# Reshaping a minibinder against a DUF1415 protein

The starting design is a 69-residue minibinder whose two helices lie against a DUF1415 domain-containing protein from Cyanobacteriota.

Target: MCDSSSEIIQRTIEYMTDFLEQPHPIFGGLPVCPFTRKARLSNQILYKVDHFDINSSLNLDSTLIQSIQEFHQNQHDEVLLVLHPDSQALTPEQTQEFINCLNPIISSWGLVAFGGHPDESFNIQGVYTRRLPYINLTIQAQCLLTQASETLLKTKYYQNWTPENLKNVGFPRSH

Starting design: NPNEPFLAFMLFELIDYLFDFFKKLFRILSDESIDSEEKDKKIEKLFKSFRRVLKKMLSEIKKHIKKMQ

Predicted complex (target, then binder):
């Protein structure tokens, strides 16, 4: 428990610049995450450090839910990135379980959450795209995710994704 | 490498950012709820941010083009 909020955010930015923003052959030469660089450079990522937990953080008065409401009402940011300072606070399975409970709550606001964990198992043909150095929640407008994925379908980005991979990010979309 | 998909992606990313900028500018100009003084302040802030971000994006594209040559 020695990392300050600024150190946590800096290490996460290094993961973005060193990995997520870099081209990768598995993704057809596109970046691992194609939208990270524009959002970061244009200051459209809202960073929050929060010790969220399974038992209390889904309550409407929690700091987590209040941060999500702030993000929803703030029209400057495209992404809310919530970082847990303690990588041992949840397992990858508990993190996914938390996200599954969070999504029904925020979906009424038109938002969707994905997450990551330093020990995350999600991968695209051995490329682990969600192993940020901290347990995290990545929250964004569902419509922006849909538009982004529709754009990427016109490229080679998904060419190596399995049906399970595609299901994990919400494919198939509704008609 | 003139066919590198990463260069094409960075150019698309730049174009997408330009559209974001023009959308924000038109939103300010068309906002009837704020006076011209407040519009000028918002526009000045918007252009300041735009110049900084555009410069960063162009610098990265230039670096990549030089690596390809």
């Amino acid at each position: 428990m020695c990392d300050s909020s600024s150190e946590i955010i800096q290490r996460t930015i290094e993961y973005m610049t060193d990995f997520l923003e870099q081209p990768h052959p598995i993704f057809g030469g596109l970046p691992v995450c194609p939208f990270t660089r524009k959002a970061r450079l244009s200051n459209q990522i809202l960073y929050k450090v929060d010790h969220f937990d399974i038992n209390s953080s889904l309550n409407l008065d929690s700091t987590l839910i209040q941060s999500i409401q702030e993000f929803h009402q703030n029209q400057h940011d495209e992404v809310l990135l919530v970082l847990h300072p303690d990588s041992q606070a949840l397992t990858p399975e508990q993190t996914q379980e938390f996200i599954n409970c969070l999504n029904p709550i925020i979906s009424s606001w038109g938002l969707v959450a994905f997450g990551g964990h330093p020990d995350e198992s999600f991968n695209i043909q051995g490329v682990y795209t969600r192993r940020l150095p901290y347990i995290n929640l990545t929250i964004q407008a569902q419509c922006l995710l849909t538009q982004a994925s529709e754009t990427l379908l016109k490229t080679k980005y998904y060419q190596n994704w399995t049906p399970e991979n595609l299901k994990n990010v919400g494919f198939p979309r509704s008609h | 490498n003139p066919n590198e998909p990463f260069l094409a992606f960075m150019l698309f990313e730049l174009i997408d950012y330009l559209f974001d900028f023009f959308k924000k500018l038109f939103r300010i100009l068309s906002d009837e709820s704020i006076d011209s003084e407040e519009k000028d302040k918002k526009i000045e802030k918007l252009f300041k941010s735009f110049r900084r971000v555009l410069k960063k994006m162009l610098s990265e594209i230039k670096k990549h083009i030089k690596k390809m040559q």

All structures and binding outcomes here are computed; none comes from an experiment.

On the binder's first helix, P5, F6 and F9 cover a target loop containing P23, G29, P31 and P34. Further along, binder E13 forms a salt bridge with target R37, while binder D16 and D20 pair with target K38. The second helix brings V53, K56 and M57 against the target's K38, L41 and S42.

Each trial makes replacements in the binder and is compared with the working design, the best so far.

## Trial 1: P5T/F22L

Is P5T/F22L worth ordering over the starting design? Yes, predicted binding improves. Binder T5 keeps proline's contact with target G29 and adds L30, while neither side chain at position 22 engages the target consistently. The added contact may help, but the replacements are not tested separately. Both enter the working design.

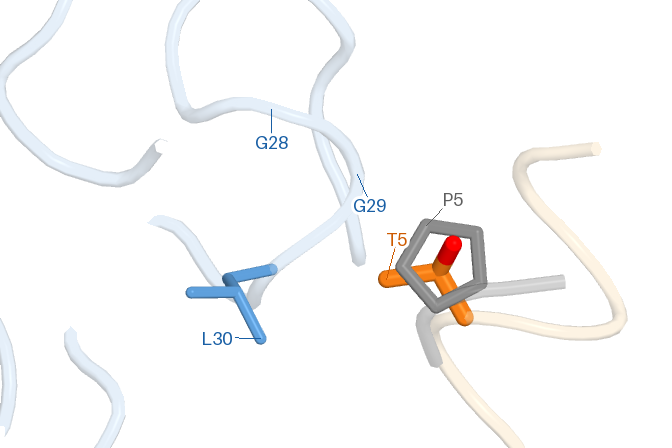
P5T beside target G28, G29 and L30, with the old side chain gray, the new one orange and target residues blue. Here and below, any dashes link polar atoms that lie close in one sampled model; the text goes by what most predictions agree on, which may be fewer bonds.

## Trial 2: F9V/E13D

What does F9V/E13D mean for binding? Predicted binding is greatly reduced, and the variant cannot be placed reliably. Binder F9 covers target L30, P31 and P34, and E13 pairs with target R37. Both replacements are shorter and may fall short of these partners, though either could be responsible. Neither is kept.

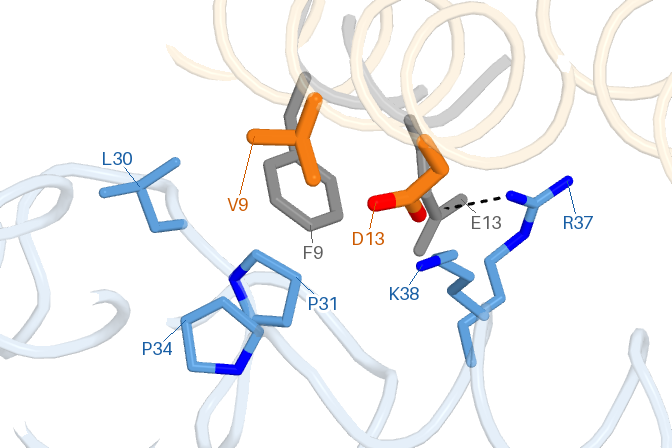
F9V/E13D with target L30, P31, P34, R37 and K38.

## Trial 3: E13A

Could E13A cost the binder some grip? Yes, the predicted grip loosens sharply, leaving its position uncertain. Glutamate lies against target R37 and K38 and forms a salt bridge with R37. Alanine has neither the charge nor the reach, suggesting that this pairing anchors the helix. E13 stays.

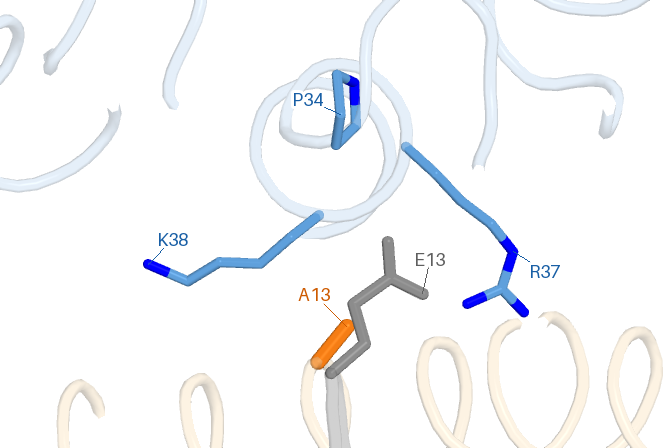
E13A near target P34, R37 and K38.

## Trial 4: E60A

Is binding worse or better with E60A? Neither; the prediction is about the same. Binder E60 also forms a salt bridge with target R37, which alanine only grazes. Two bridges to one arginine can evidently differ greatly in value. The working design retains E60.

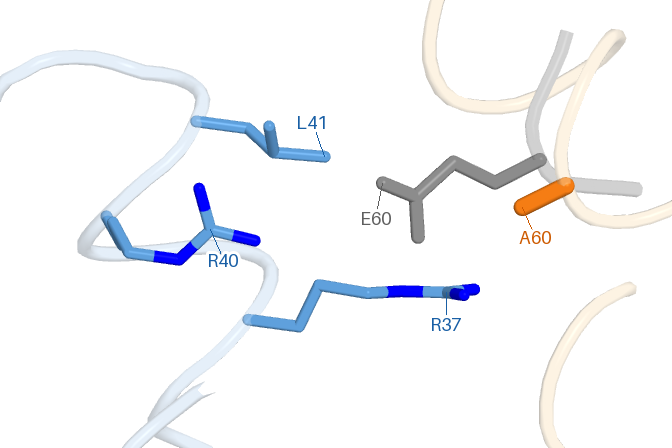
E60A near target R37, R40 and L41.

## Trial 5: P2I

Would P2I be a better choice than the working design? Yes, it is expected to bind better. Proline just brushes target G29, whereas isoleucine nestles against P23, H24, P25 and G29. Binder E13 also gains a hydrogen bond to the target's K38 backbone. Fuller nonpolar coverage of the loop plausibly explains the gain, and I2 is carried forward.

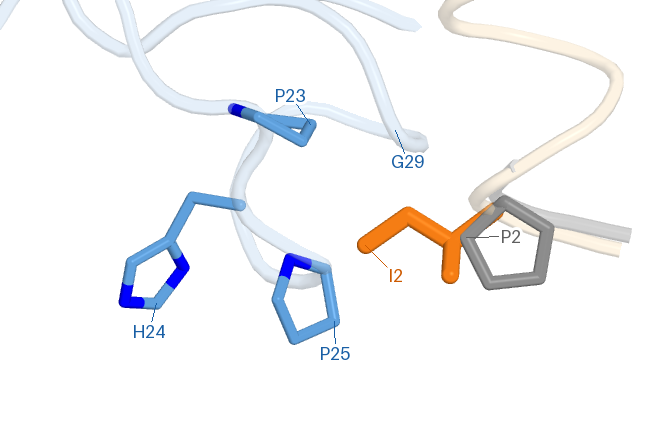
P2I beside target P23, H24, P25 and G29.

## Trial 6: F6M

What is the consequence of F6M? Predicted binding is essentially unaltered. Methionine meets target P23 and P31 as phenylalanine does, so an aromatic ring seems optional here. Binder E13 loses its hydrogen bond and side-chain contact with target K38 at no evident cost. F6 remains.

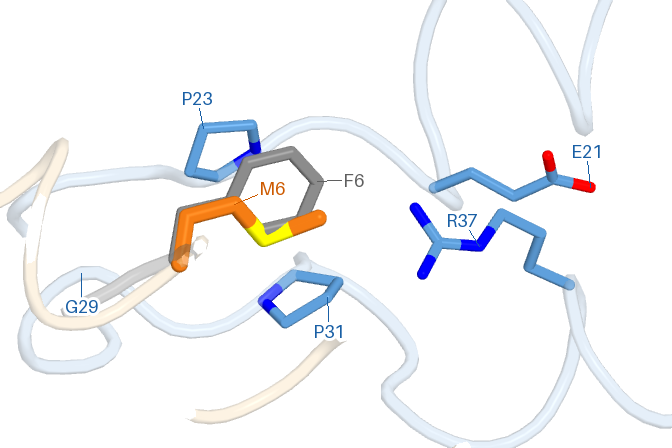
F6M among target E21, P23, G29, P31 and R37.

## Trial 7: F6I/F9L/F12W

Might F6I/F9L/F12W weaken the hold? Yes, the modelled hold is far weaker, with no dependable placement. The trial removes the binder's rings from target P23, L30, P31 and P34 and enlarges a side chain that skims target T151. Branched side chains may fit the prolines poorly, but no single replacement can be blamed. All are discarded.

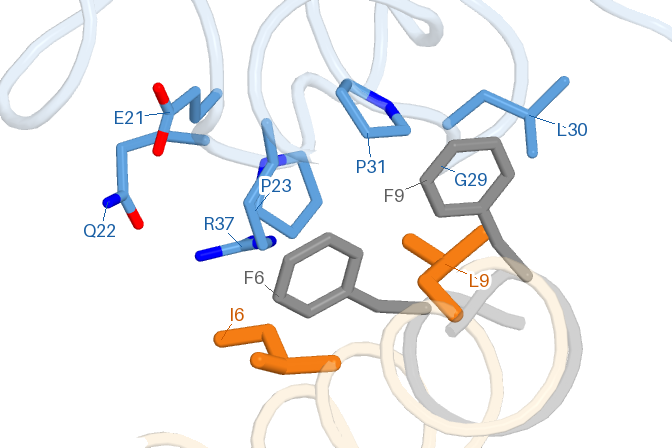
F6I and F9L with target E21, Q22, P23, G29, L30, P31 and R37.

## Trial 8: F12M

Does binding fall or rise with F12M? Neither, according to the prediction. Phenylalanine's light touch on target T151 disappears, as does binder D16's salt bridge with target K38. Neither appears essential in this setting. The working design is unchanged.

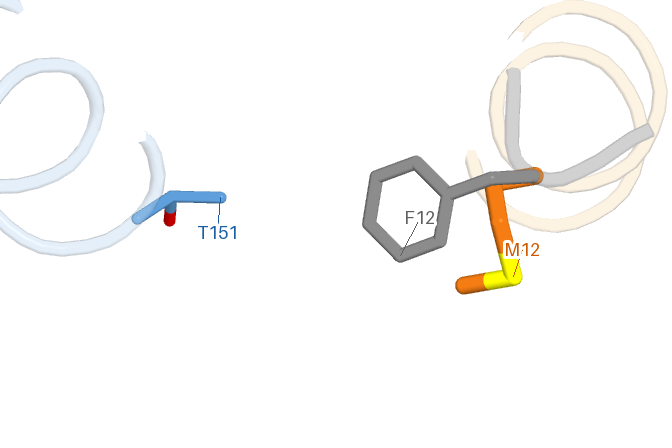
F12M near target T151.

## Trial 9: T5R/M10F/F12M

Should T5R/M10F/F12M be ordered instead of the working design? No, predicted binding drops steeply. Binder R5 gives up target G29 and approaches target K156, another positive charge. F10 keeps methionine's contact with target R37, and M12 is again disengaged.

Elsewhere, binder I2 loses target P23, E13 loses its backbone hydrogen bond, and D16 touches target K38 without a salt bridge. Since F12M alone is neutral, suspicion falls on repulsion at position 5 or bulk at position 10. None is kept.

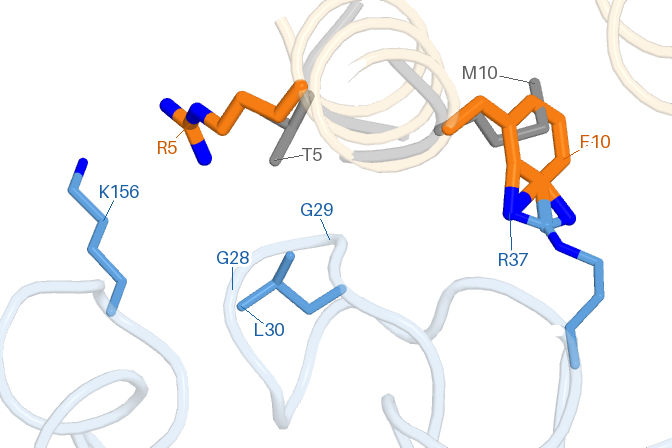
T5R and M10F with target G28, G29, L30, R37 and K156.

## Trial 10: F9W

How does F9W affect binding? Predicted binding is enhanced. Tryptophan retains target L30, P31 and P34, extends to F35, T151 and L152, and forms a hydrogen bond to the P34 backbone. Its larger ring and NH donor seem well suited to this largely nonpolar patch. Binder D16 gains contact with target K38 as E13 lets go of it. W9 joins the working design.

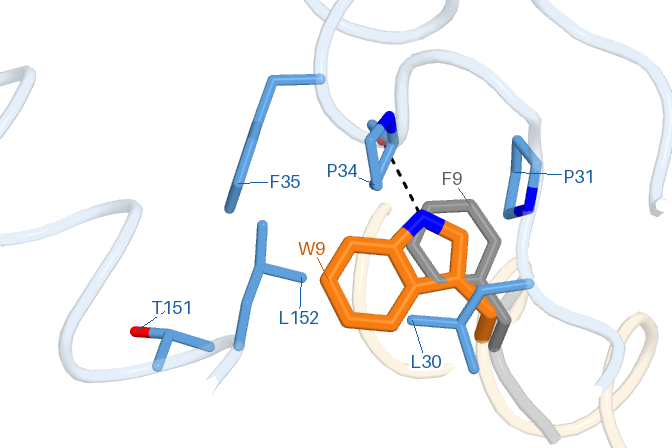
F9W among target L30, P31, P34, F35, T151 and L152.

## Trial 11: I2M/F6H/K56A

Could I2M/F6H/K56A loosen the grip? No, the predicted grip tightens. Binder H6 preserves the contacts with target P23 and P31 and adds a hydrogen bond to R37. M2 holds target H24, P25 and G29 but releases P23, and A56 loses most of lysine's contact with target L41. Histidine's ability to cover prolines while bonding to a polar neighbor is a plausible but untested cause. All three are carried forward.

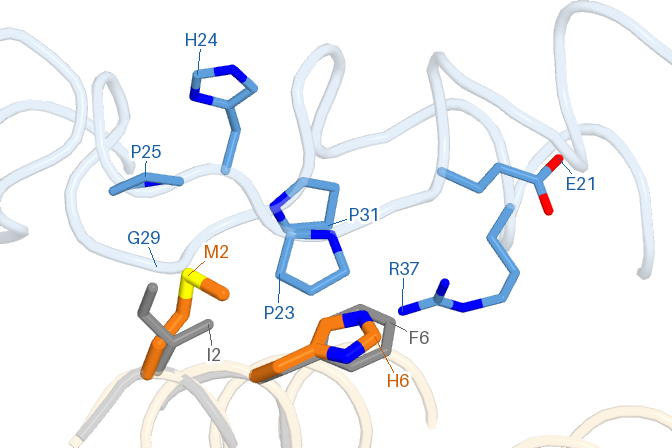
I2M and F6H with target E21, P23, H24, P25, G29, P31 and R37.

## Trial 12: V53S

Is binding weaker or stronger with V53S? Neither; little change is predicted. Serine stays against target S42 and trades valine's nonpolar contact with L41 for a hydrogen bond to its backbone. Binder Y17 also meets target K38. The exchanges may balance out, and V53 stays.

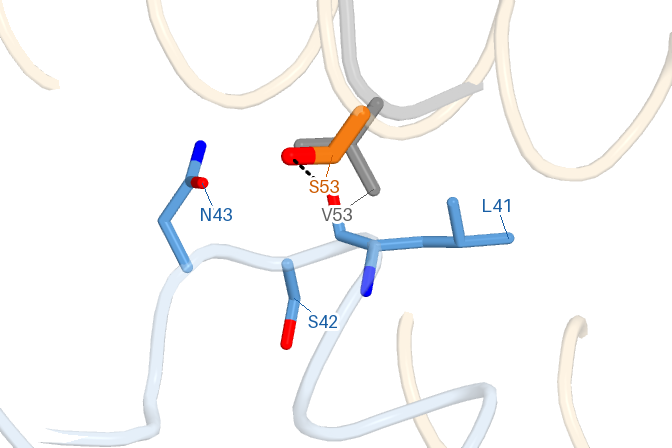
V53S beside target L41, S42 and N43.

## Trial 13: E13K

Is E13K one to order? No, its predicted binding is far worse. Lysine loses the salt bridge with target R37 and rests against K38 instead. The binder shifts, separating its M10 from target R37 and its D16 from close contact with K38. A positive charge probably clashes with this basic patch, though E13A shows that removing glutamate is damaging enough. E13 is retained.

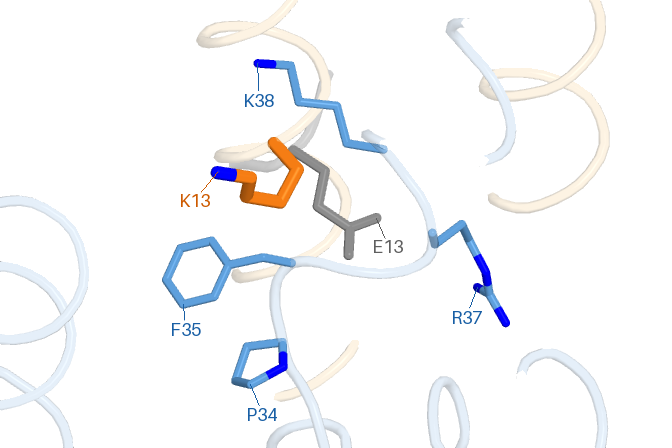
E13K with target P34, F35, R37 and K38.

## Trial 14: R52Y

What does R52Y do to binding? It leaves predicted binding much as it is. Arginine only skirts target L41 and N43, and tyrosine makes no lasting contact, suggesting a peripheral position. R52 remains.

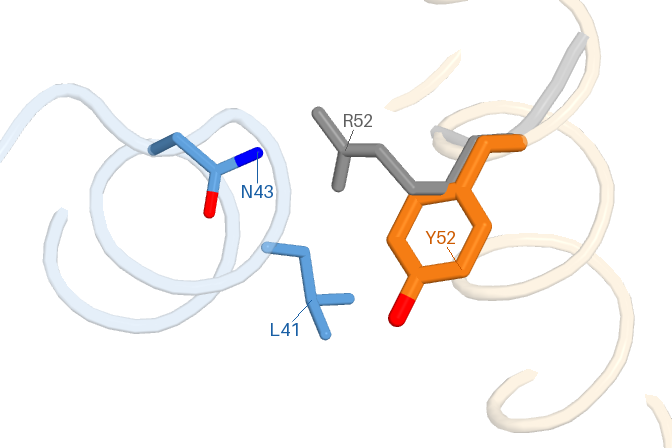
R52Y near target L41 and N43.

## Trial 15: R52Q/V53I

Does R52Q/V53I sacrifice any grip? No, the computed grip stays about the same. Binder Q52 is clear of the target, and I53 keeps target S42 but loses L41. This edge again seems tolerant, and neither replacement is adopted.

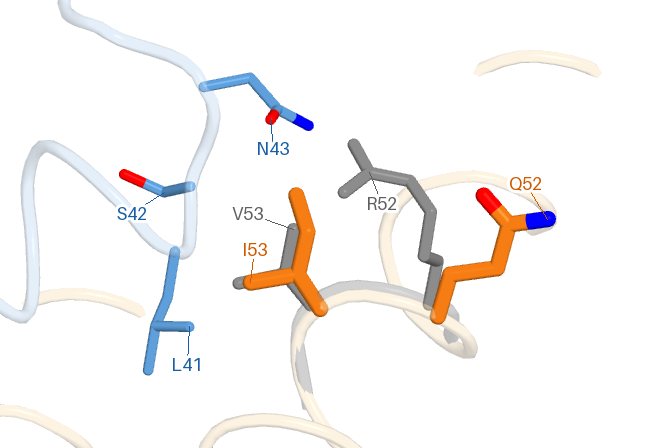
R52Q/V53I near target L41, S42 and N43.

## Trial 16: M2K/E13K/K67D

Is binding worse or better with M2K/E13K/K67D? Much worse in the prediction, which finds no convincing arrangement. Binder M2, which covers the target loop, becomes charged, and K67, which grazes target Q22, reverses its charge. E13K removes the partner of target R37 and is already very harmful alone, so little can be learned about the others. All are dropped.

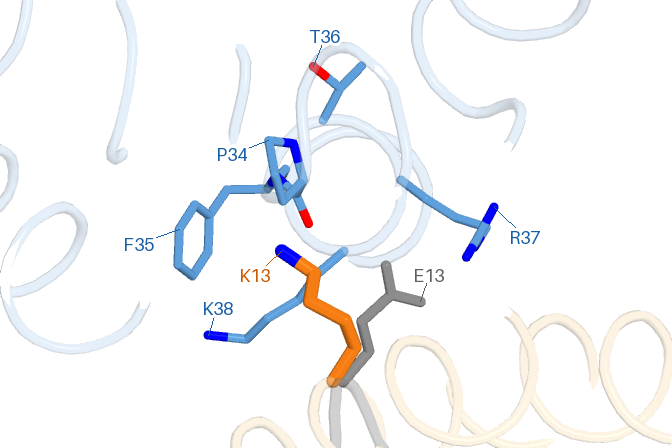
E13K, laid onto the earlier design's pose, with target P34, F35, T36, R37 and K38.

## Trial 17: W9F/F26H/E60D

Would W9F/F26H/E60D be preferable to the working design? No, predicted binding falls a long way. Binder F9 reaches only target P31 and P34, without tryptophan's hydrogen bond. Position 26 remains off the interface, and D60 forms a salt bridge with target R37.

Binder T5 loses target G29, H6 its hydrogen bond, and M10 target R37. New links from binder Y17 to target K38 and from R52 to the L41 backbone do not compensate. Given trial 10, losing tryptophan likely contributes, though the other replacements may too. None is kept.

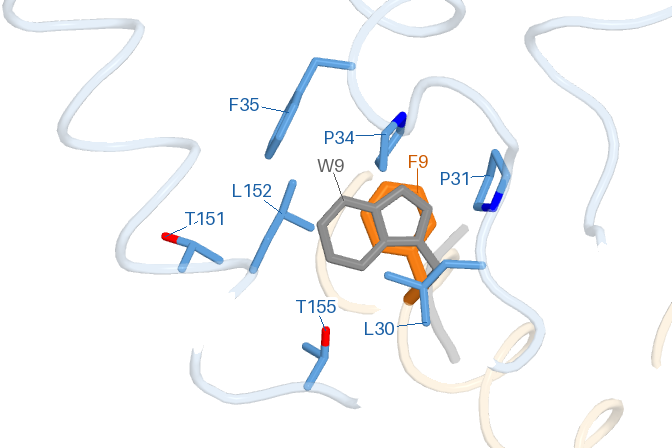
W9F among target L30, P31, P34, F35, T151, L152 and T155.

## The resulting design

The best design comes from trial 11 and differs from the start by P2M/P5T/F6H/F9W/F22L/K56A. It is predicted to bind far better, with a confidently modelled interface.

Final design: NMNETHLAWMLFELIDYLFDFLKKLFRILSDESIDSEEKDKKIEKLFKSFRRVLKAMLSEIKKHIKKMQ

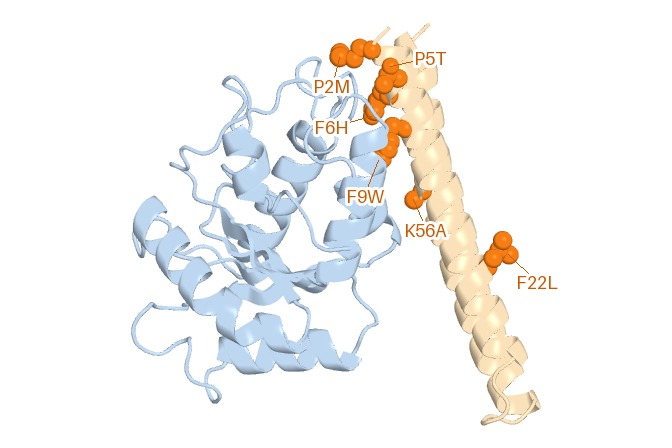
The final complex, with the target pale blue, the binder pale orange and side chains that differ from the start as orange spheres.

## What this target wants

The predictions favor a first helix anchored by tryptophan at binder position 9, spanning the target's L30, P31, P34, F35, T151 and L152, and glutamate at 13, paired with target R37. Along the target's proline-rich loop they favor isoleucine or methionine at binder position 2. Threonine at 5 and histidine at 6 also fit, though each arrives with other replacements.

Binder D16 and D20 complement target K38 but are never replaced, so their importance is uncertain. Positions 12, 52, 53 and 60 tolerate changes without gaining from them.

The predictions argue most clearly against alanine or lysine at 13. With less certainty, because these come in combinations, they discourage smaller side chains at 9, aspartate at 13 and a positive charge at 5, near target K156.